Nanobody variants against a Yersiniaceae endopeptidase

The target was an endopeptidase from Yersiniaceae, and the sequence used may represent just one domain of it. The site lay on its helices and contained a mixture of hydrophobic, polar and charged side chains.

Target sequence: MIKPYLSRCVQIALLCLAGASVVGCKNAPVQKRIVPEKTAEVQAPSPEEQRKQREAERLQQCQKELDALRTINAEQYQQNKRAFDALMSGASQYAGLRTQVNSDTQDTVDALYRYKVNRLCAEVNQAVLAGLAARGEQIK

Starting nanobody (VHH): QLQLVESGGGLVQAGGSMRLSCAASGSSSNYVMGWHRQAPGKQRELVAAILGGTAFYDDSVKGRFTISRDNTKNTVYLQMNSLKVEDTAVYYCARFAAGLISFEYWGQGTQVTVSS

Co-folded model of the target and the binder:
């Protein structure tokens, strides 16, 4: 007797999908089993490491735009290069003192330097955009 | 974990030249890399730093020292020319985070001694 194999395979497949999707995987079982499973074997970069990498990439892009500004607007290049130099000097001095201040002060001054870097890079980007826009208008 | 290993230090006569190297065990190409020095009884001070192709120098070494980077070797160099006795110090390689904020990775240092 050949069983209606096709009909039962279809039902089994549907039941497997329904069971896999509904039977208590996500609705019933108290459901809240997404607590951070910090398996020691997870080797993905931590959120802090990911943030550092994004900051590094933004700063590298900023340096490339600063270098391009040398050709686009030499006066703006010099102003922003001096600002970069001053920022590097201040950051190095803070790095030498950082271990001598408490953690709340470290967090505050760290955030200040992130802001200083981001603002300087925004100014560089604006100078590049303004210089390129001016050239486009001159081309007519 | 990033490790930084300095080399190239030693004894040199005033007016001489020396090249320091800093080999990094991990990615450093997107970061500010720098050389600091610490003379006996002094605070550690920035000597030079490099980001991409852009270099920064302390005024005391401008024109005498050159920082450069070879990304294929993951190595940063400090070429020191016209050395003076006051350049005598332990020289440290460091990587700064992009915000110059959280933590630096430092090498163990290499001694540079300039004799008169």

The structures and binding effects below were all computed, so they are plausible estimates rather than measurements. Numbering is sequential along each chain and follows no antibody scheme. Each variant was made from the best design so far, called the parent, and every edit was in the binder.

1. A98L/F103D changed CDR3, where A98 rested against target E55 and A56 and F103 had no stable partner. Predicted binding was greatly improved, and this variant became the parent. L98 reached target L59, F84 and V117, while D103 formed a salt bridge with target K52. Covering a hydrophobic patch and pairing a charge could both have helped, but the edits came together and the nanobody also shifted on the target, so neither could be credited alone.

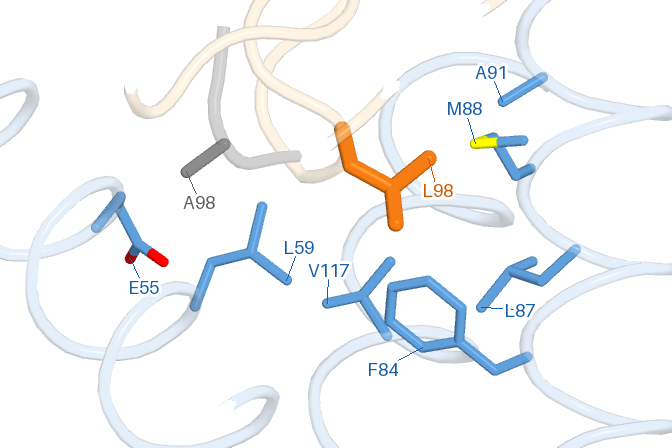
A98L, with the old side chain in gray, the new one in orange, and target residues including E55, L59, F84 and V117 in blue. Each close-up shows one of several predicted models, with close polar atoms joined by dashes; the text goes by what most predictions agree on, which may be fewer bonds.

2. I50V shortened a CDR2 residue that only grazed target M88. Computed binding was essentially unchanged, and the parent was kept. V50 made no lasting contact, which suggested that the missing methyl group had contributed little.

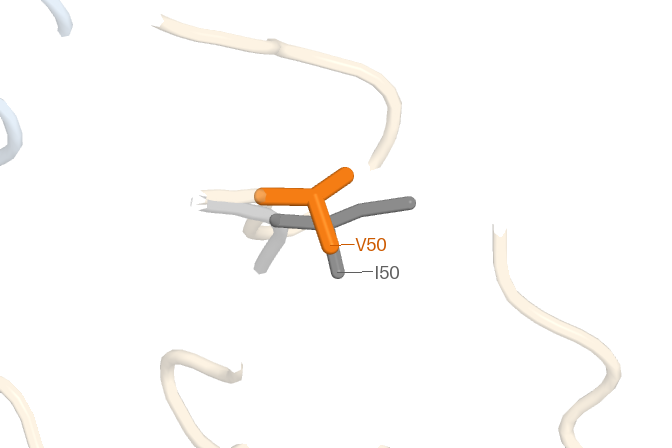
I50V, with no target residue near enough to be drawn.

3. T54Q/I101W altered T54 in CDR2, which brushed target K81, D85 and M88, and I101 in CDR3, which nestled among target A91, Y94, A95 and Y113. The pair was predicted to weaken binding sharply and was dropped. Q54 gained hydrogen bonds to target D67 and K81, but W101 lay against target R98 and D110, away from the isoleucine's partners. The indole may have been too bulky for that hydrophobic niche, although Q54 could have shared the blame.

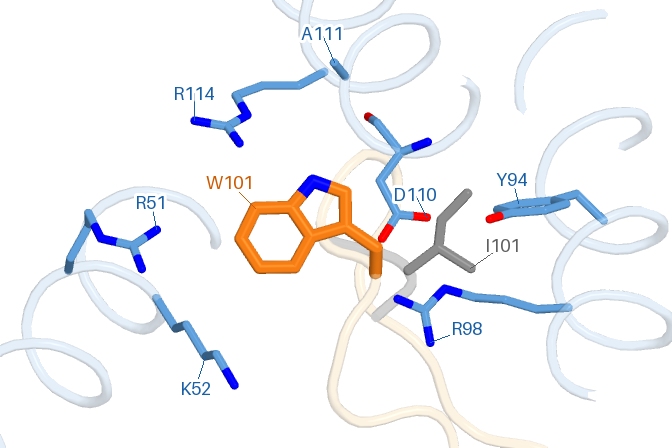
I101W beside target residues including Y94, R98, D110 and R114.

4. N30G/G99T/L100R spanned CDR1 and CDR3. N30 had hydrogen-bonded to target Q60, G99 had skimmed target R114 and V117, and L100 had leaned on target K52. Computed binding went up, and all three edits were carried forward. T99 packed against target V117 and made a backbone hydrogen bond with R114, while binder R100 formed a salt bridge with target E55. Together these gains probably outweighed the lost bond to Q60 and any repulsion between the new arginine and target R114.

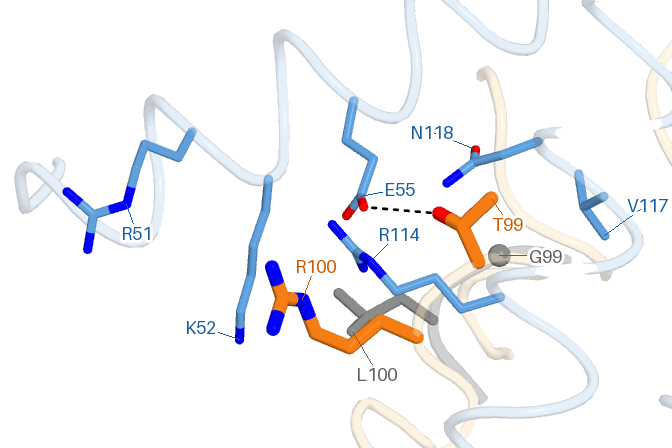
L100R and G99T with target R51, K52, E55, R114, V117 and N118.

5. F56V replaced a CDR2 aromatic ring that lay against target S89. The result was a better predicted binder and became the parent. Despite being smaller, V56 touched target D85 and M88 as well as S89, and binder T54 settled against target F84. The compact side chain probably let the loop sit more snugly on the helix.

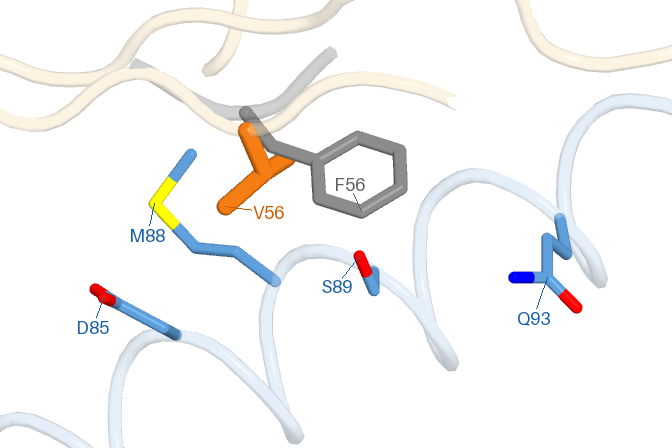
F56V with target D85, M88, S89 and Q93.

6. S29M changed a CDR1 serine that hydrogen-bonded to target Q60. Predicted binding stayed about the same, so the edit was not retained. M29 only brushed target A56 and Q60. The serine's bond was apparently worth little, as often happens where water can substitute for a polar partner.

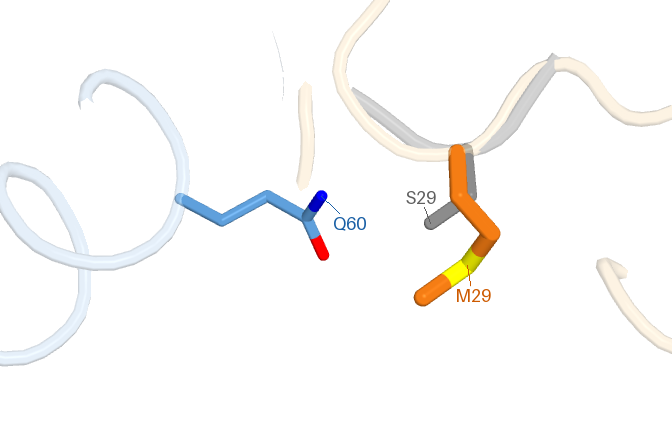
S29M with target Q60.

7. A49L/L51E edited two CDR2 positions. A49 had scarcely reached target M88 and S92, whereas L51 had packed against target L59, Q63, F84 and M88, with a backbone hydrogen bond to Q63. Computed binding fell steeply, and the parent stood. L49 made fuller contact with M88 and S92, and E51 added a hydrogen bond to Q63 but lost L59 and F84. Placing a carboxylate against a hydrophobic patch was a likely cost, though it was not tested alone.

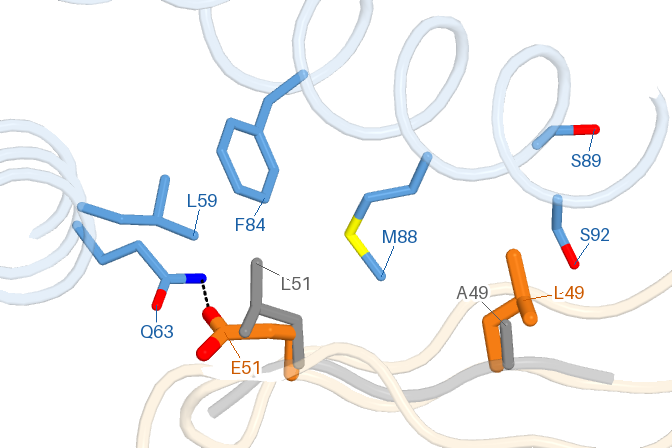
L51E and A49L with target L59, Q63, F84, M88, S89 and S92.

8. S29F/L51V replaced the serine bonded to target Q60 and the leucine lying on target L59, Q63, F84 and M88. This was a much poorer predicted binder and was discarded. F29 found no stable partner, while V51 kept the backbone bond and its contact with F84 and M88 but fell short of L59. Since position 29 had tolerated methionine, the shorter residue at 51 was a reasonable suspect, although phenylalanine may have carried its own penalty.

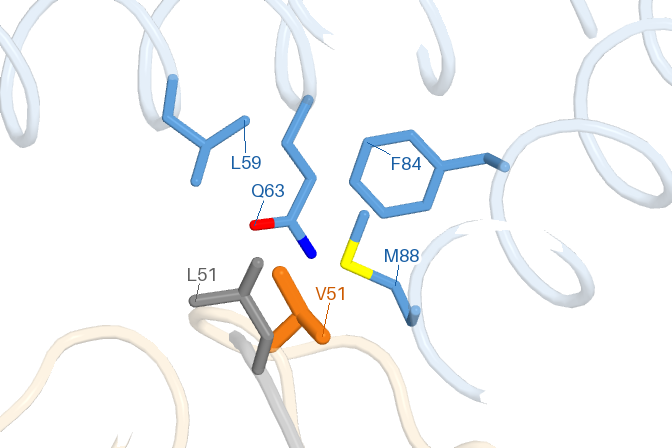
L51V with target L59, Q63, F84 and M88.

9. G30F/F96M changed G30, which lightly touched target A56, L59 and Q60, and CDR3 residue F96, which covered target A91, S92 and A95. Predicted binding was reduced, and neither edit was kept. F30 packed against A56 and Q60, but binder S29 lost its hydrogen bond and M96 no longer reached A95. A flat ring at 96 may have suited that stretch of small side chains better than a flexible methionine, or the bulk at 30 may have disturbed CDR1.

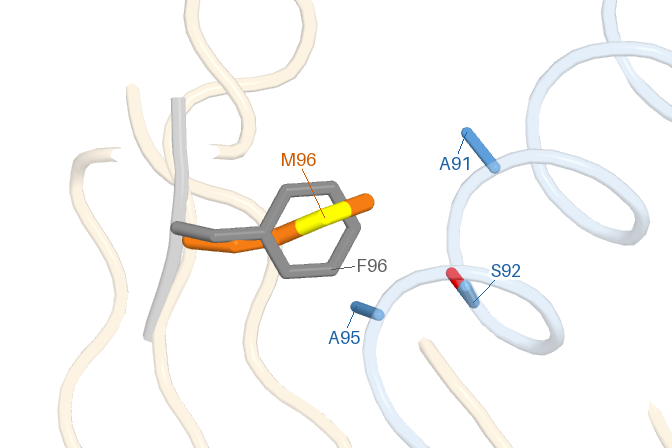
F96M with target A91, S92 and A95.

10. L98I swapped the leucine touching target L59, M88 and V117 for its isomer. Computed binding went down, so leucine stayed. I98 retained only V117, and elsewhere in CDR3, binder E104 lost its salt bridge to target R98. With size and hydrophobicity nearly constant, shape was the likely cause: branching next to the backbone seemed to fit the patch less well and to unsettle the loop.

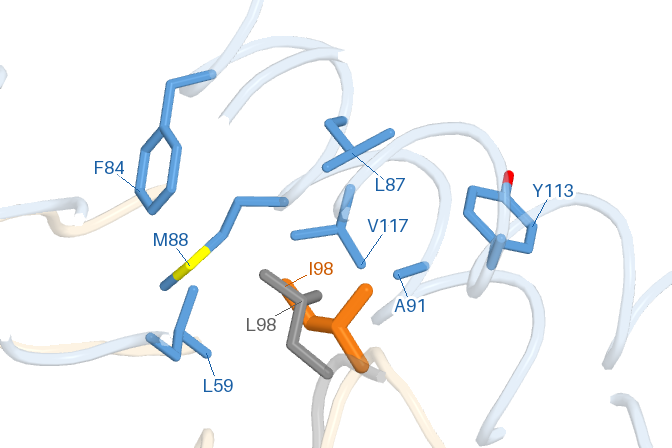
L98I among target residues including L59, F84, M88 and V117.

11. V56F/R100L restored two starting residues. V56 had contacted target D85, M88 and S89, and R100 had paired with target E55 while lying near the positive charges of target R51 and R114. Predicted binding was greatly reduced, and the parent was retained. F56 touched only S89, and L100 returned to target K52 with no salt bridge. The result agreed with variant 5 for position 56, and losing the charge pair plausibly added to the cost.

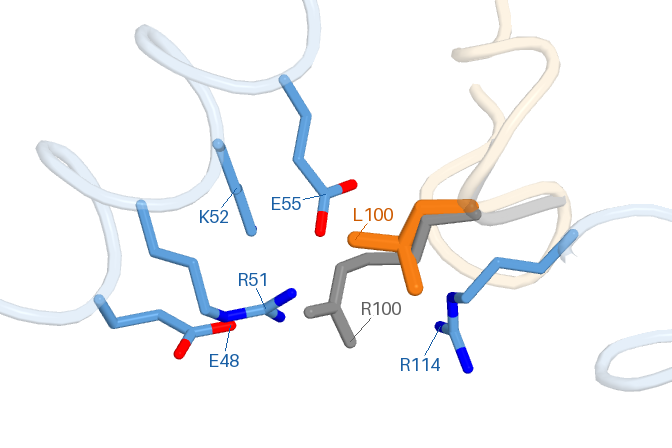
R100L with target E48, R51, K52, E55 and R114.

12. V56L/S102D changed the valine on target D85, M88 and S89, along with a CDR3 serine that grazed target R98 and D110. The combination was predicted to weaken binding and was set aside. L56 lost contact with D85, and D102 sat close to the similarly charged D110. Either a poorer fit at 56 or repulsion between the carboxylates could have accounted for the decline.

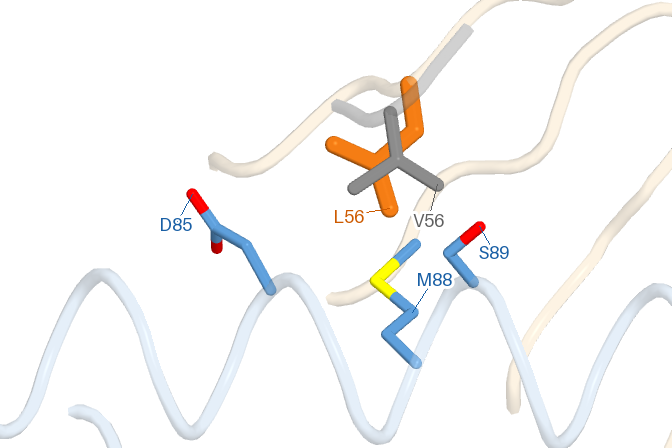
V56L with target D85, M88 and S89.

13. T54F/V56A/R100Q replaced the threonine on target F84 and M88, the valine on target D85, M88 and S89, and the arginine paired with target E55. The variant was a poorer predicted binder and went no further. F54 spread over target Q63, L66, K81 and F84, but the alanine at binder position 56 reached only S89, and binder Q100 traded the salt bridge for a hydrogen bond to target R51. Any benefit from the ring was apparently outweighed by those losses.

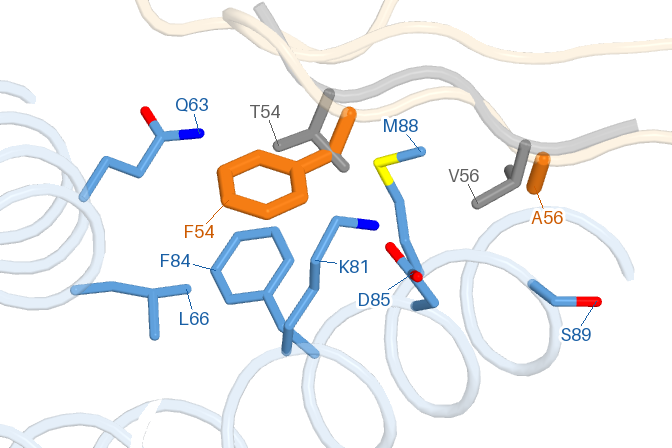
T54F and V56A with target Q63, L66, K81, F84, D85, M88 and S89.

14. G30Y/L51S/L98Y involved all three CDRs. G30 had skimmed target A56, L59 and Q60, and both leucines had contacted target L59 and M88, with L51 also on Q63 and F84 and L98 on V117. Computed binding dropped by a large margin, leaving the parent in place. Y30 packed against A56 and Q60, S51 hydrogen-bonded to Q63, and Y98 lay on target L87, M88, A91 and V117. Neither S51 nor Y98 reached L59 or F84, so poorer coverage of that patch was a plausible explanation despite the new contacts.

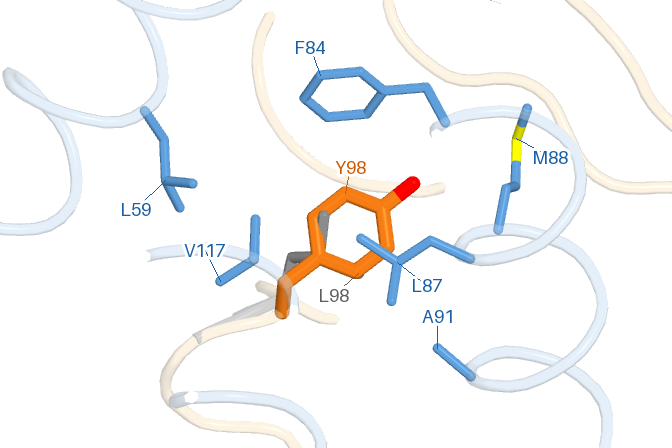
L98Y with target L59, F84, L87, M88, A91 and V117.

15. L51V/V56M/S102E changed the leucine on target L59, Q63, F84 and M88, the valine on target D85, M88 and S89, and the serine near target R98 and D110. Predicted binding was reduced, and the edits were not adopted. V51 again missed L59, M56 lost D85, and E102 formed a salt bridge with target R114 while crowding the negative D110. The decline was milder than in variant 8, which shared L51V, but the contacts did not settle why.

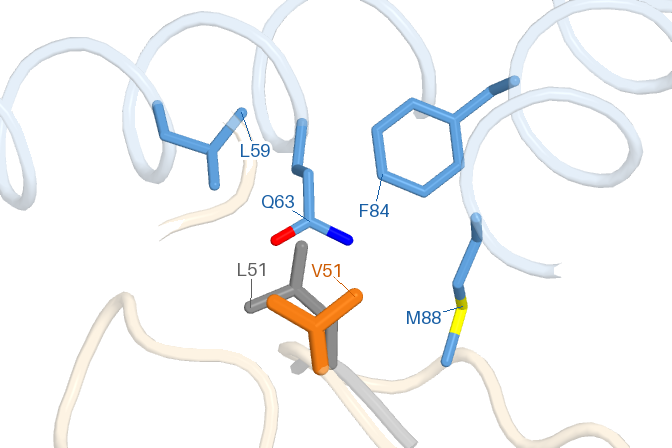
L51V with target L59, Q63, F84 and M88.

The best design overall was variant 5, which carried N30G/F56V/A98L/G99T/L100R/F103D. It was a far better predicted binder than the starting nanobody, and its interface was modelled with confidence.

Final sequence: QLQLVESGGGLVQAGGSMRLSCAASGSSSGYVMGWHRQAPGKQRELVAAILGGTAVYDDSVKGRFTISRDNTKNTVYLQMNSLKVEDTAVYYCARFALTRISDEYWGQGTQVTVSS

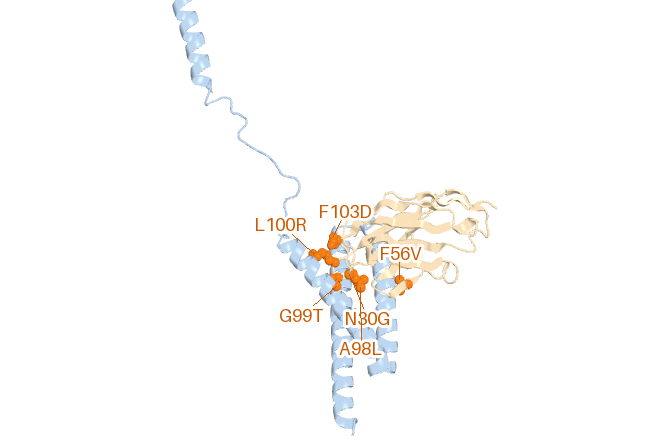
The final complex, with the target in pale blue, the binder in pale orange, and side chains that differ from the start as orange spheres.

Against this target, the predictions favored leucines at binder positions 51 and 98, which between them covered the hydrophobic patch of target L59, F84, M88 and V117, and a compact valine at 56 against target D85, M88 and S89. Single edits supported the choices at 56 and 98, while the case for 51 rested on combined edits. Also on combined evidence, the predictions favored binder F96 and I101 over the surface around target A91 and A95, T99 beside target V117, and the charges of R100 and D103 opposite target E55 and K52, respectively. Binder positions 29 and 50 each tolerated a substitution. The changes to avoid, as far as these predictions went, were shorter or polar residues at 51, isoleucine or tyrosine at 98, larger or smaller residues at 56, tryptophan at 101, and an acid at 102 next to target D110.